Mutating a minibinder against a bacterial CBS domain-containing protein

The starting design is a 91-residue minibinder that lays its second and third helices against a largely helical surface of its target, a bacterial CBS domain-containing protein. All structures, and all gains, losses and ties in binding, are computed rather than measured.

Target sequence: MTISAICKRDVVATRRTESVIDAARLMRKHHVGSLVIVEDSAQGGMVPVGIITDRDITVSVTALGLDPAAITVNEIMADSVVCIHENAGIAETVALMRTKGVRRLPVVNDSGALTGVIAADDLLSLLADELTGLADSAERERRHEQETRRSGV

Starting binder: HHHHHRRRGRNRNRREVRKEFKELIKAFKKKAKKLRKKSKKGDKKAYKKFIDVLRLIDAFQRLFPAMKTTKDRNQFVDFMEDVYDLVFEDD

A model of the two together, with the target as the first chain:
Amino acid sequence: MTISAICKRDVVATRRTESVIDAARLMRKHHVGSLVIVEDSAQGGMVPVGIITDRDITVSVTALGLDPAAITVNEIMADSVVCIHENAGIAETVALMRTKGVRRLPVVNDSGALTGVIAADDLLSLLADELTGLADSAERERRHEQETRRSGV
Amino acid sequence: HHHHHRRRGRNRNRREVRKEFKELIKAFKKKAKKLRKKSKKGDKKAYKKFIDVLRLIDAFQRLFPAMKTTKDRNQFVDFMEDVYDLVFEDD
């Protein structure tokens, strides 16, 4: 099973040119704590170029006393984004979140276009399902081997 | 946050990796107990998380003995540590 099975497909997105106040309003409207920052590609899809979070706005704008109507997403976004491919496995995704210190990743296809977003909380349920399945499969294999040997063929 | 005493990629010997596995299971169970208490206070997100954590604990306990080499067990314990940090980082 890949992360494409559980990622959020209804991604709330914004653009570099959006004001921080409008980004915050979008977060409030959609009840999300983050937005994927996107650009159009020549191939007709949206490409993730960043994530902006409510914490970013608090730390980089509000805490500095800056006017969120005068500041754009581009002015506070990080220089790069970490993404995960929609066909990635759970272990790869957990490792990437851990090593990069992020709890959310944009999900992309082979062309780099945005197909979803995956959060750490979504991974818990996937891990529970996948690991239970692996444990069940391992027990079935041992039972099959025991039954073959007991038959005394 | 006291995660710096955990070491990723360490090549533990057979005895050390088994000890670390048992300590991680205890750590997961301790967090499950806290989630159970939050769930009893009406936290619906805690209930779902509690059930999923119990399923993880069960799967870990069934999979670890099935690992055939100390190398595989080391990789599995490293993975368990990553999962613990990911799931409980906000605690």

Binder Leu56, Phe60, Leu63, Phe79, Val83 and Leu86 cover a hydrophobic patch that includes target Val94, Leu124, Leu127 and Leu131. Around it, binder Lys48 and Asp52 hydrogen-bond to target Ser125, binder Arg55 and Arg62 pair with target carboxylates, and binder Asp85 and Glu89 pair with target arginines. Every mutation is made in the parent, the best binder so far.

1. The first variant is Arg55→Leu/Leu56→Phe. Binder Arg55 forms a salt bridge with target Asp129, and Leu56 lies against target Leu124, Leu127 and Ala128. The result is predicted to be a looser binder than the parent, which is kept. Binder Phe56 additionally reaches target Leu131, but the salt bridge disappears and neighboring binder residues leave target Leu124. Losing the charge pair may outweigh the added packing.

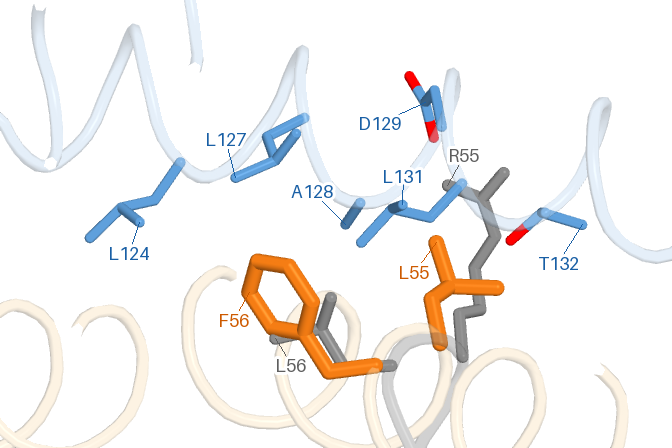
Arg55→Leu/Leu56→Phe near target Leu124, Asp129 and Leu131, with old side chains gray, new ones orange and target residues blue. Here and below, any dashes link polar atoms that lie close in one sampled model; the text follows the consensus of the predictions, so the two can differ.

2. In Lys49→Arg/Arg55→Ile/Arg62→His/Val83→Thr, the outgoing lysine and valine touch target Leu124 and Leu127, respectively, and the arginines pair with target Asp129, Asp136 and Glu139. On this prediction, the mutations would make binding far weaker, and they are dropped. The variant cannot be placed reliably on the target. Removing positive charges while making a hydrophobic contact more polar may be responsible, but no single cause can be assigned.

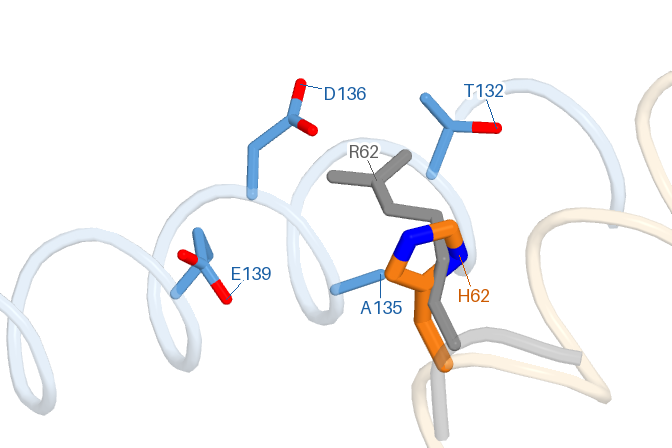
Arg62→His beside target Ala135, Asp136 and Glu139.

3. Glu20→Asp/Phe21→Lys/Phe50→Tyr/Glu89→Met alters three residues without lasting target contacts, plus Glu89, a loop residue paired with target Arg103. With these mutations, the binder appears in the model to bind more tightly, and it becomes the parent. Binder Met89 only grazes target Met97 and the loop around Arg103, while binder Met80 replaces Phe60 and Phe79 against target Leu131. These contacts do not readily explain the gain.

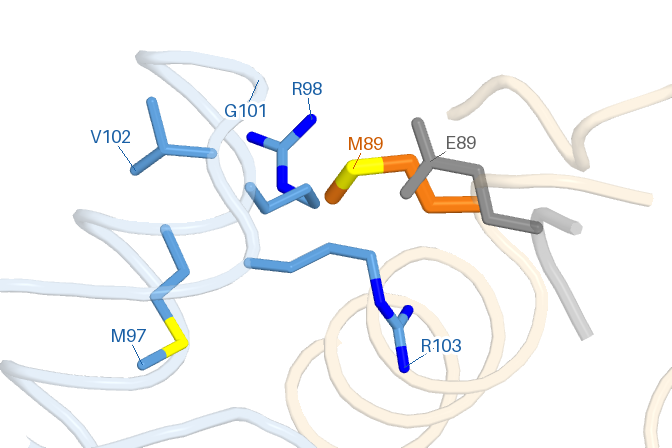
Glu89→Met beside target Met97, Gly101, Val102 and Arg103.

4. Next comes Arg62→Tyr/Phe79→Tyr/Leu86→Lys. Binder Arg62 pairs with target Asp136; on the third helix, Phe79 meets target Ala91 and Leu127, and Leu86 meets target Val94 and Met97. The variant is computed to be a much looser binder than the parent and is discarded. No dependable bound arrangement emerges, though a charge and a hydroxyl would plausibly be costly to bury in this hydrophobic patch.

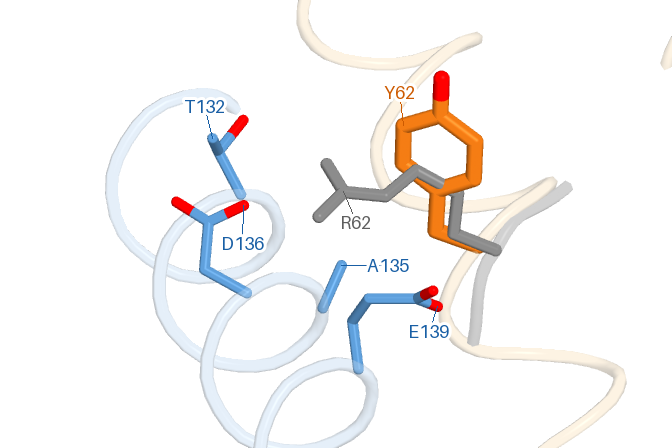
Arg62→Tyr, overlaid on the parent's pose, near target Ala135, Asp136 and Glu139.

5. Arg62→Val/Leu86→Phe/Asp90→Ser replaces the salt-bridge partners of target Asp136 and Arg103, and the leucine on target Val94 and Met97. The mutations are predicted to leave binding about the same, so the parent stays. Binder Val62 rests on target Ala135 and Glu139, Phe86 extends to target Ala120 and Leu123, and Ser90 brushes target Arg103. Either these salt bridges contribute little or the ring's extra packing compensates.

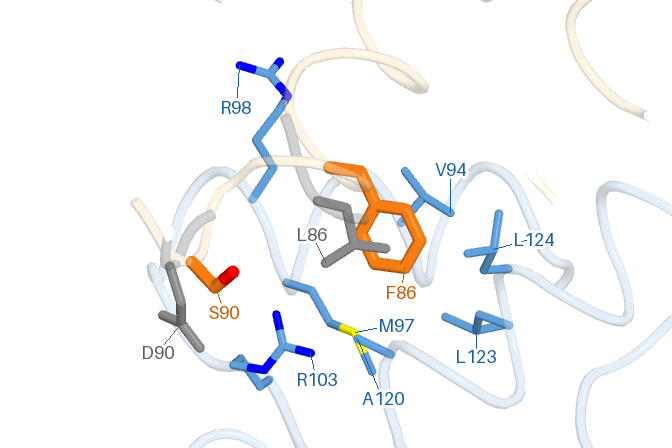
Leu86→Phe/Asp90→Ser among target Val94, Met97, Arg103 and Leu123.

6. Asp52→Gln/Leu56→Tyr/Arg62→Gln/Met89→Tyr changes the aspartate hydrogen-bonded to target Ser125, the leucine on target Leu124 and Leu127, the arginine paired with target Asp136 and the lightly engaged loop methionine. With this set, the binder is expected to bind less tightly, and the parent is retained. Binder Tyr56 hydrogen-bonds to the backbone of target Leu124, and Tyr89 lies on target Arg103. However, the salt bridge goes, and binder positions 48 and 52 no longer bond to target Ser125, losses that the tyrosines apparently cannot offset.

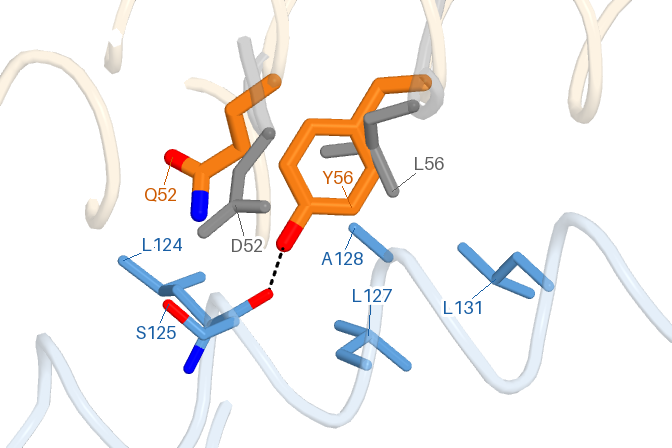
Asp52→Gln/Leu56→Tyr beside target Leu124, Ser125 and Leu131.

7. Asp52→Asn/Leu86→Glu revisits the residues facing target Ser125 and target Val94 and Met97. The resulting design is a looser binder by prediction and is set aside. Neither binder Asn52 nor Lys48 hydrogen-bonds to target Ser125, and binder Glu86 makes only glancing contacts. A carboxylate probably suits the leucine's hydrophobic site poorly, although either mutation could account for the loss.

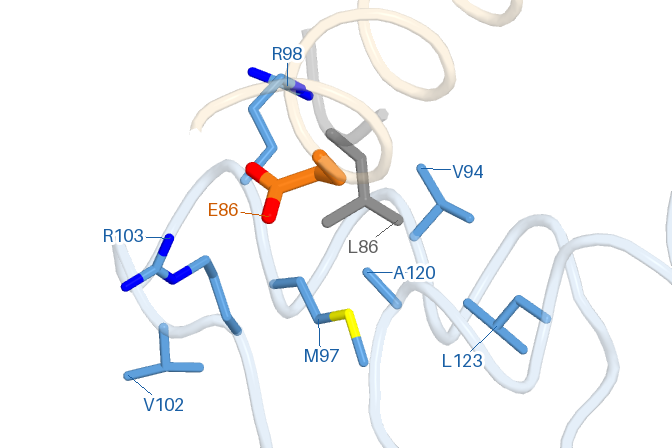
Leu86→Glu among target Val94, Met97, Arg98 and Arg103.

8. In Val53→Leu/Leu56→Phe/Val87→Thr, the outgoing Leu56 and Val87 both touch target Leu124, whereas Val53 now has no persistent partner. On this prediction, binding would be little different, and the parent stands. Binder Phe56 again reaches target Leu131, and Thr87 preserves the valine's contact. Phenylalanine thus seems tolerable at position 56, which points toward Arg55→Leu as the liability in the first variant.

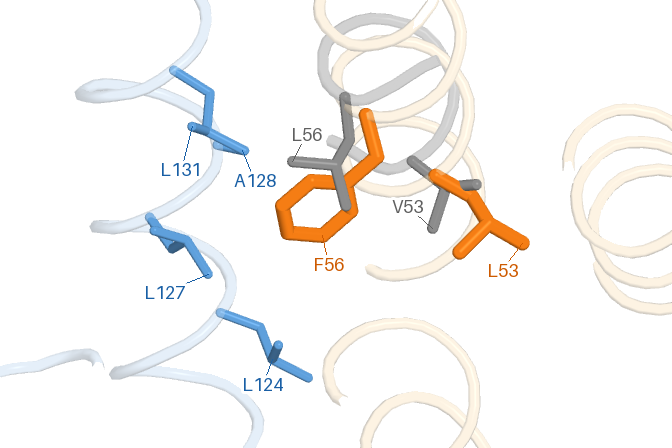
Val53→Leu/Leu56→Phe near target Leu124, Leu127 and Leu131.

9. Asp82→Met/Val83→Ala lies on the third helix, where Asp82 pairs with target Arg98 and Val83 touches target Leu127. With this pair, the modeled binder holds the target more tightly and becomes the parent. Binder Met82 settles against target Ile90, Ala91, Val94 and Leu127, while binder Ala83 scarcely reaches the target and Asp85 pairs with target Arg98. The flexible methionine probably fills hydrophobic space that aspartate could not use, perhaps helped by its smaller neighbor, but the two mutations are not tested separately.

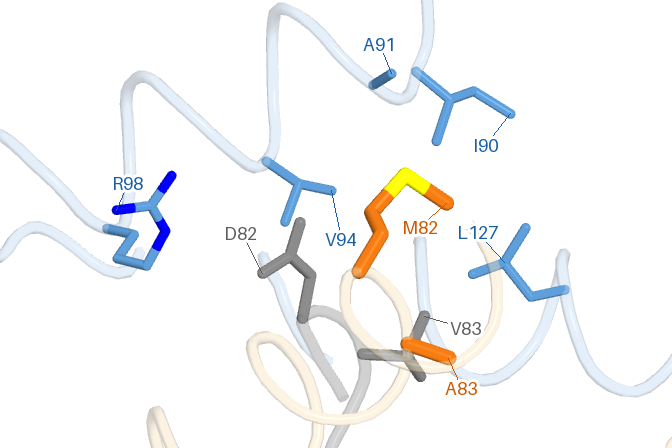
Asp82→Met/Val83→Ala beside target Ile90, Ala91, Val94, Arg98 and Leu127.

10. Of the residues changed by His4→Trp/Arg55→Lys/Pro65→Leu, only Arg55 steadily contacts the target, at Ala128 and Asp129. The result is a tighter binder in the calculation, and all three mutations are carried forward. Binder Lys55 keeps the salt bridge, Trp4 and Leu65 find no lasting partners, and binder Asp90 replaces Asp91 opposite target Arg103. The contacts offer no clear explanation; removing a proline may steady the second helix.

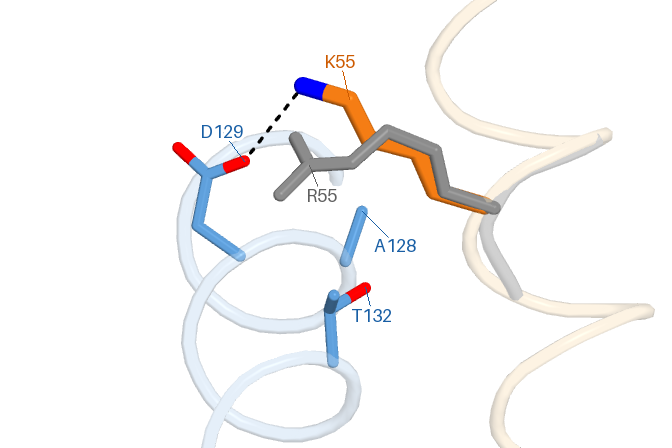
Arg55→Lys beside target Ala128, Asp129 and Thr132.

11. Ala27→Leu/Ser39→Ala/Ile51→Lys affects residues of the first two helices that make no sustained contact with the target. Predicted binding is essentially unchanged, and the parent remains. The replacements also stay off the interface, which probably explains the tie.

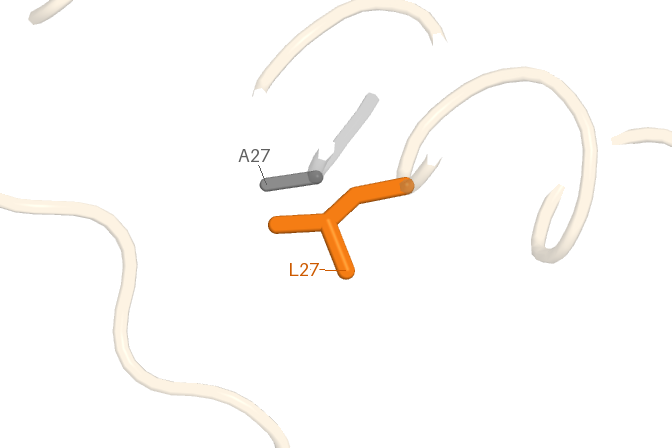
Ala27→Leu, with no target residue near enough to draw.

12. Asn13→Ser/Ala27→Leu combines a loop mutation with the same first-helix mutation, both outside the interface. With these, the binder is expected to bind about as tightly, and neither is adopted. The new side chains do not engage the target, consistent with a minor role for these sites.

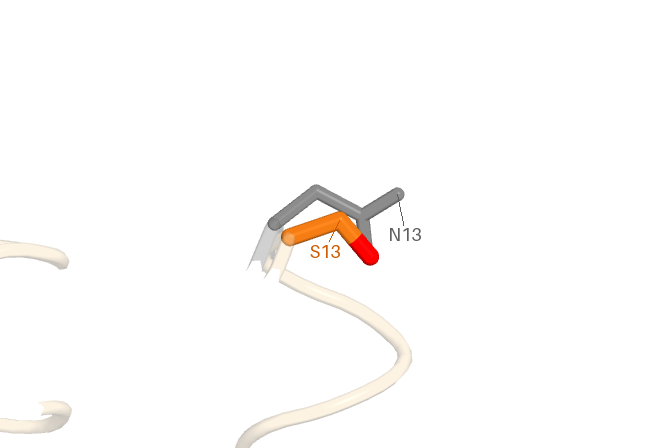
Asn13→Ser, with no target residue in drawing range.

13. In Ala66→Val/Phe79→Ile/Asp90→Ser, the alanine grazes target Ala138, the phenylalanine covers target Leu127 and Leu131, and the aspartate pairs with target Arg103. The variant is modeled as about as tight a binder as the parent, which is kept. Binder Val66 contacts target Ala138 and Arg142, Ile79 retains only target Leu131, and Ser90 forfeits the salt bridge. Gains and losses may cancel, although a second tie involving Asp90→Ser suggests that this bridge is dispensable.

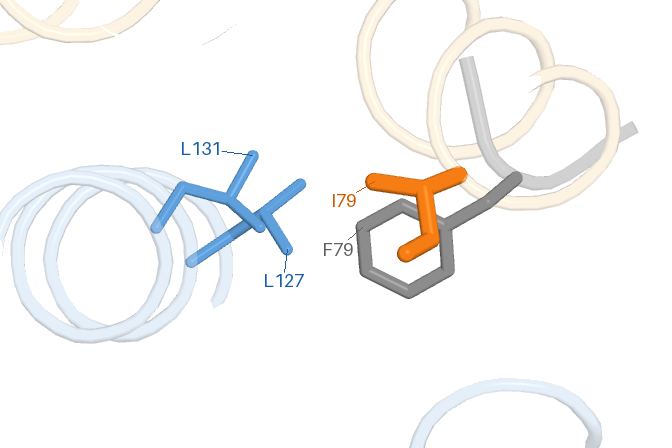
Phe79→Ile beside target Leu127 and Leu131.

14. Tyr47→Lys/Met67→Ile changes the second helix and the following loop at sites lacking steady target partners. On this prediction, the pair would make little difference to binding, and the parent stays. Neither replacement joins the interface, and the packing shifts elsewhere seem to balance.

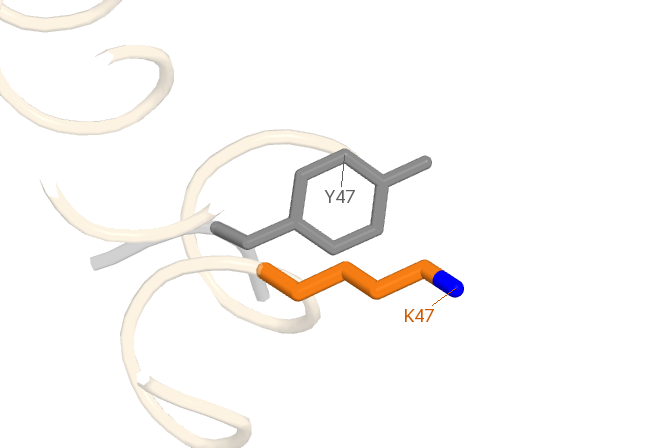
Tyr47→Lys, with no target residue close enough to show.

15. Lys55→Asn/Leu56→Arg/Phe60→Ser replaces the partner of target Asp129, the leucine on target Leu124, Leu127 and Ala128, and a ring on target Leu131. With these mutations, the binder is predicted to bind far less tightly, and they are rejected. The binder shifts: its Arg56 pairs with target Asp129, Asn55 disengages, and Asp52 loses target Leu124 and Ser125, although Ser60 still touches target Leu131. Arginine probably satisfies its charge at the expense of the hydrophobic fit.

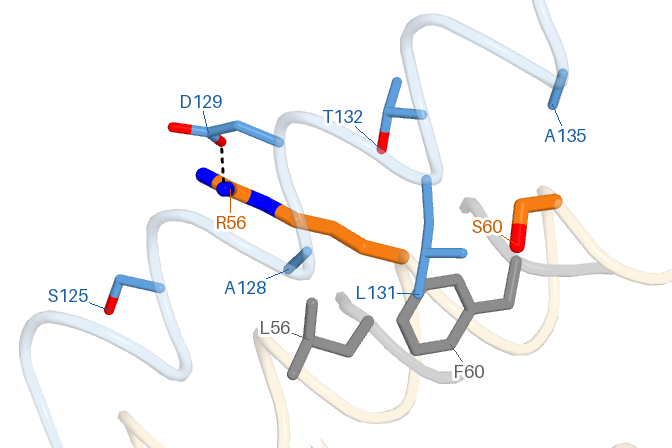
Leu56→Arg/Phe60→Ser near target Ala128, Asp129 and Leu131, with the parent overlaid on the variant's pose.

The best design is variant 10, predicted to bind far more tightly than the start. It carries Glu20→Asp/Phe21→Lys/Phe50→Tyr/Glu89→Met, Asp82→Met/Val83→Ala and His4→Trp/Arg55→Lys/Pro65→Leu.

Final binder: HHHWHRRRGRNRNRREVRKDKKELIKAFKKKAKKLRKKSKKGDKKAYKKYIDVLKLIDAFQRLFLAMKTTKDRNQFVDFMEMAYDLVFMDD

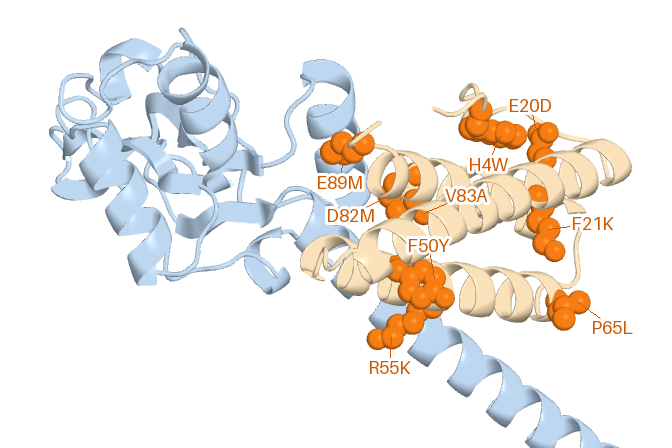
The final complex, with the target pale blue, the binder pale orange and side chains that differ from the start as orange spheres.

Against this target, the predictions favor a hydrophobic face spanning two helices. Binder positions 56, 60, 63 and 79 cover the target's strip of leucines, while positions 82 and 86 cover the area around target Val94. Leucine or phenylalanine suits 56 and 86, isoleucine seems acceptable at 79, and methionine at 82 is favored together with alanine at 83. At the binder's rim, the predictions favor aspartate at 52 opposite target Ser125 and lysine or arginine at 55 opposite target Asp129; the salt bridges from 62 and 90 look more negotiable. The changes to avoid are adding charge at 56 or 86, removing it at 55, and substituting an amide at 52. Because every variant combines mutations, each of these preferences remains an inference.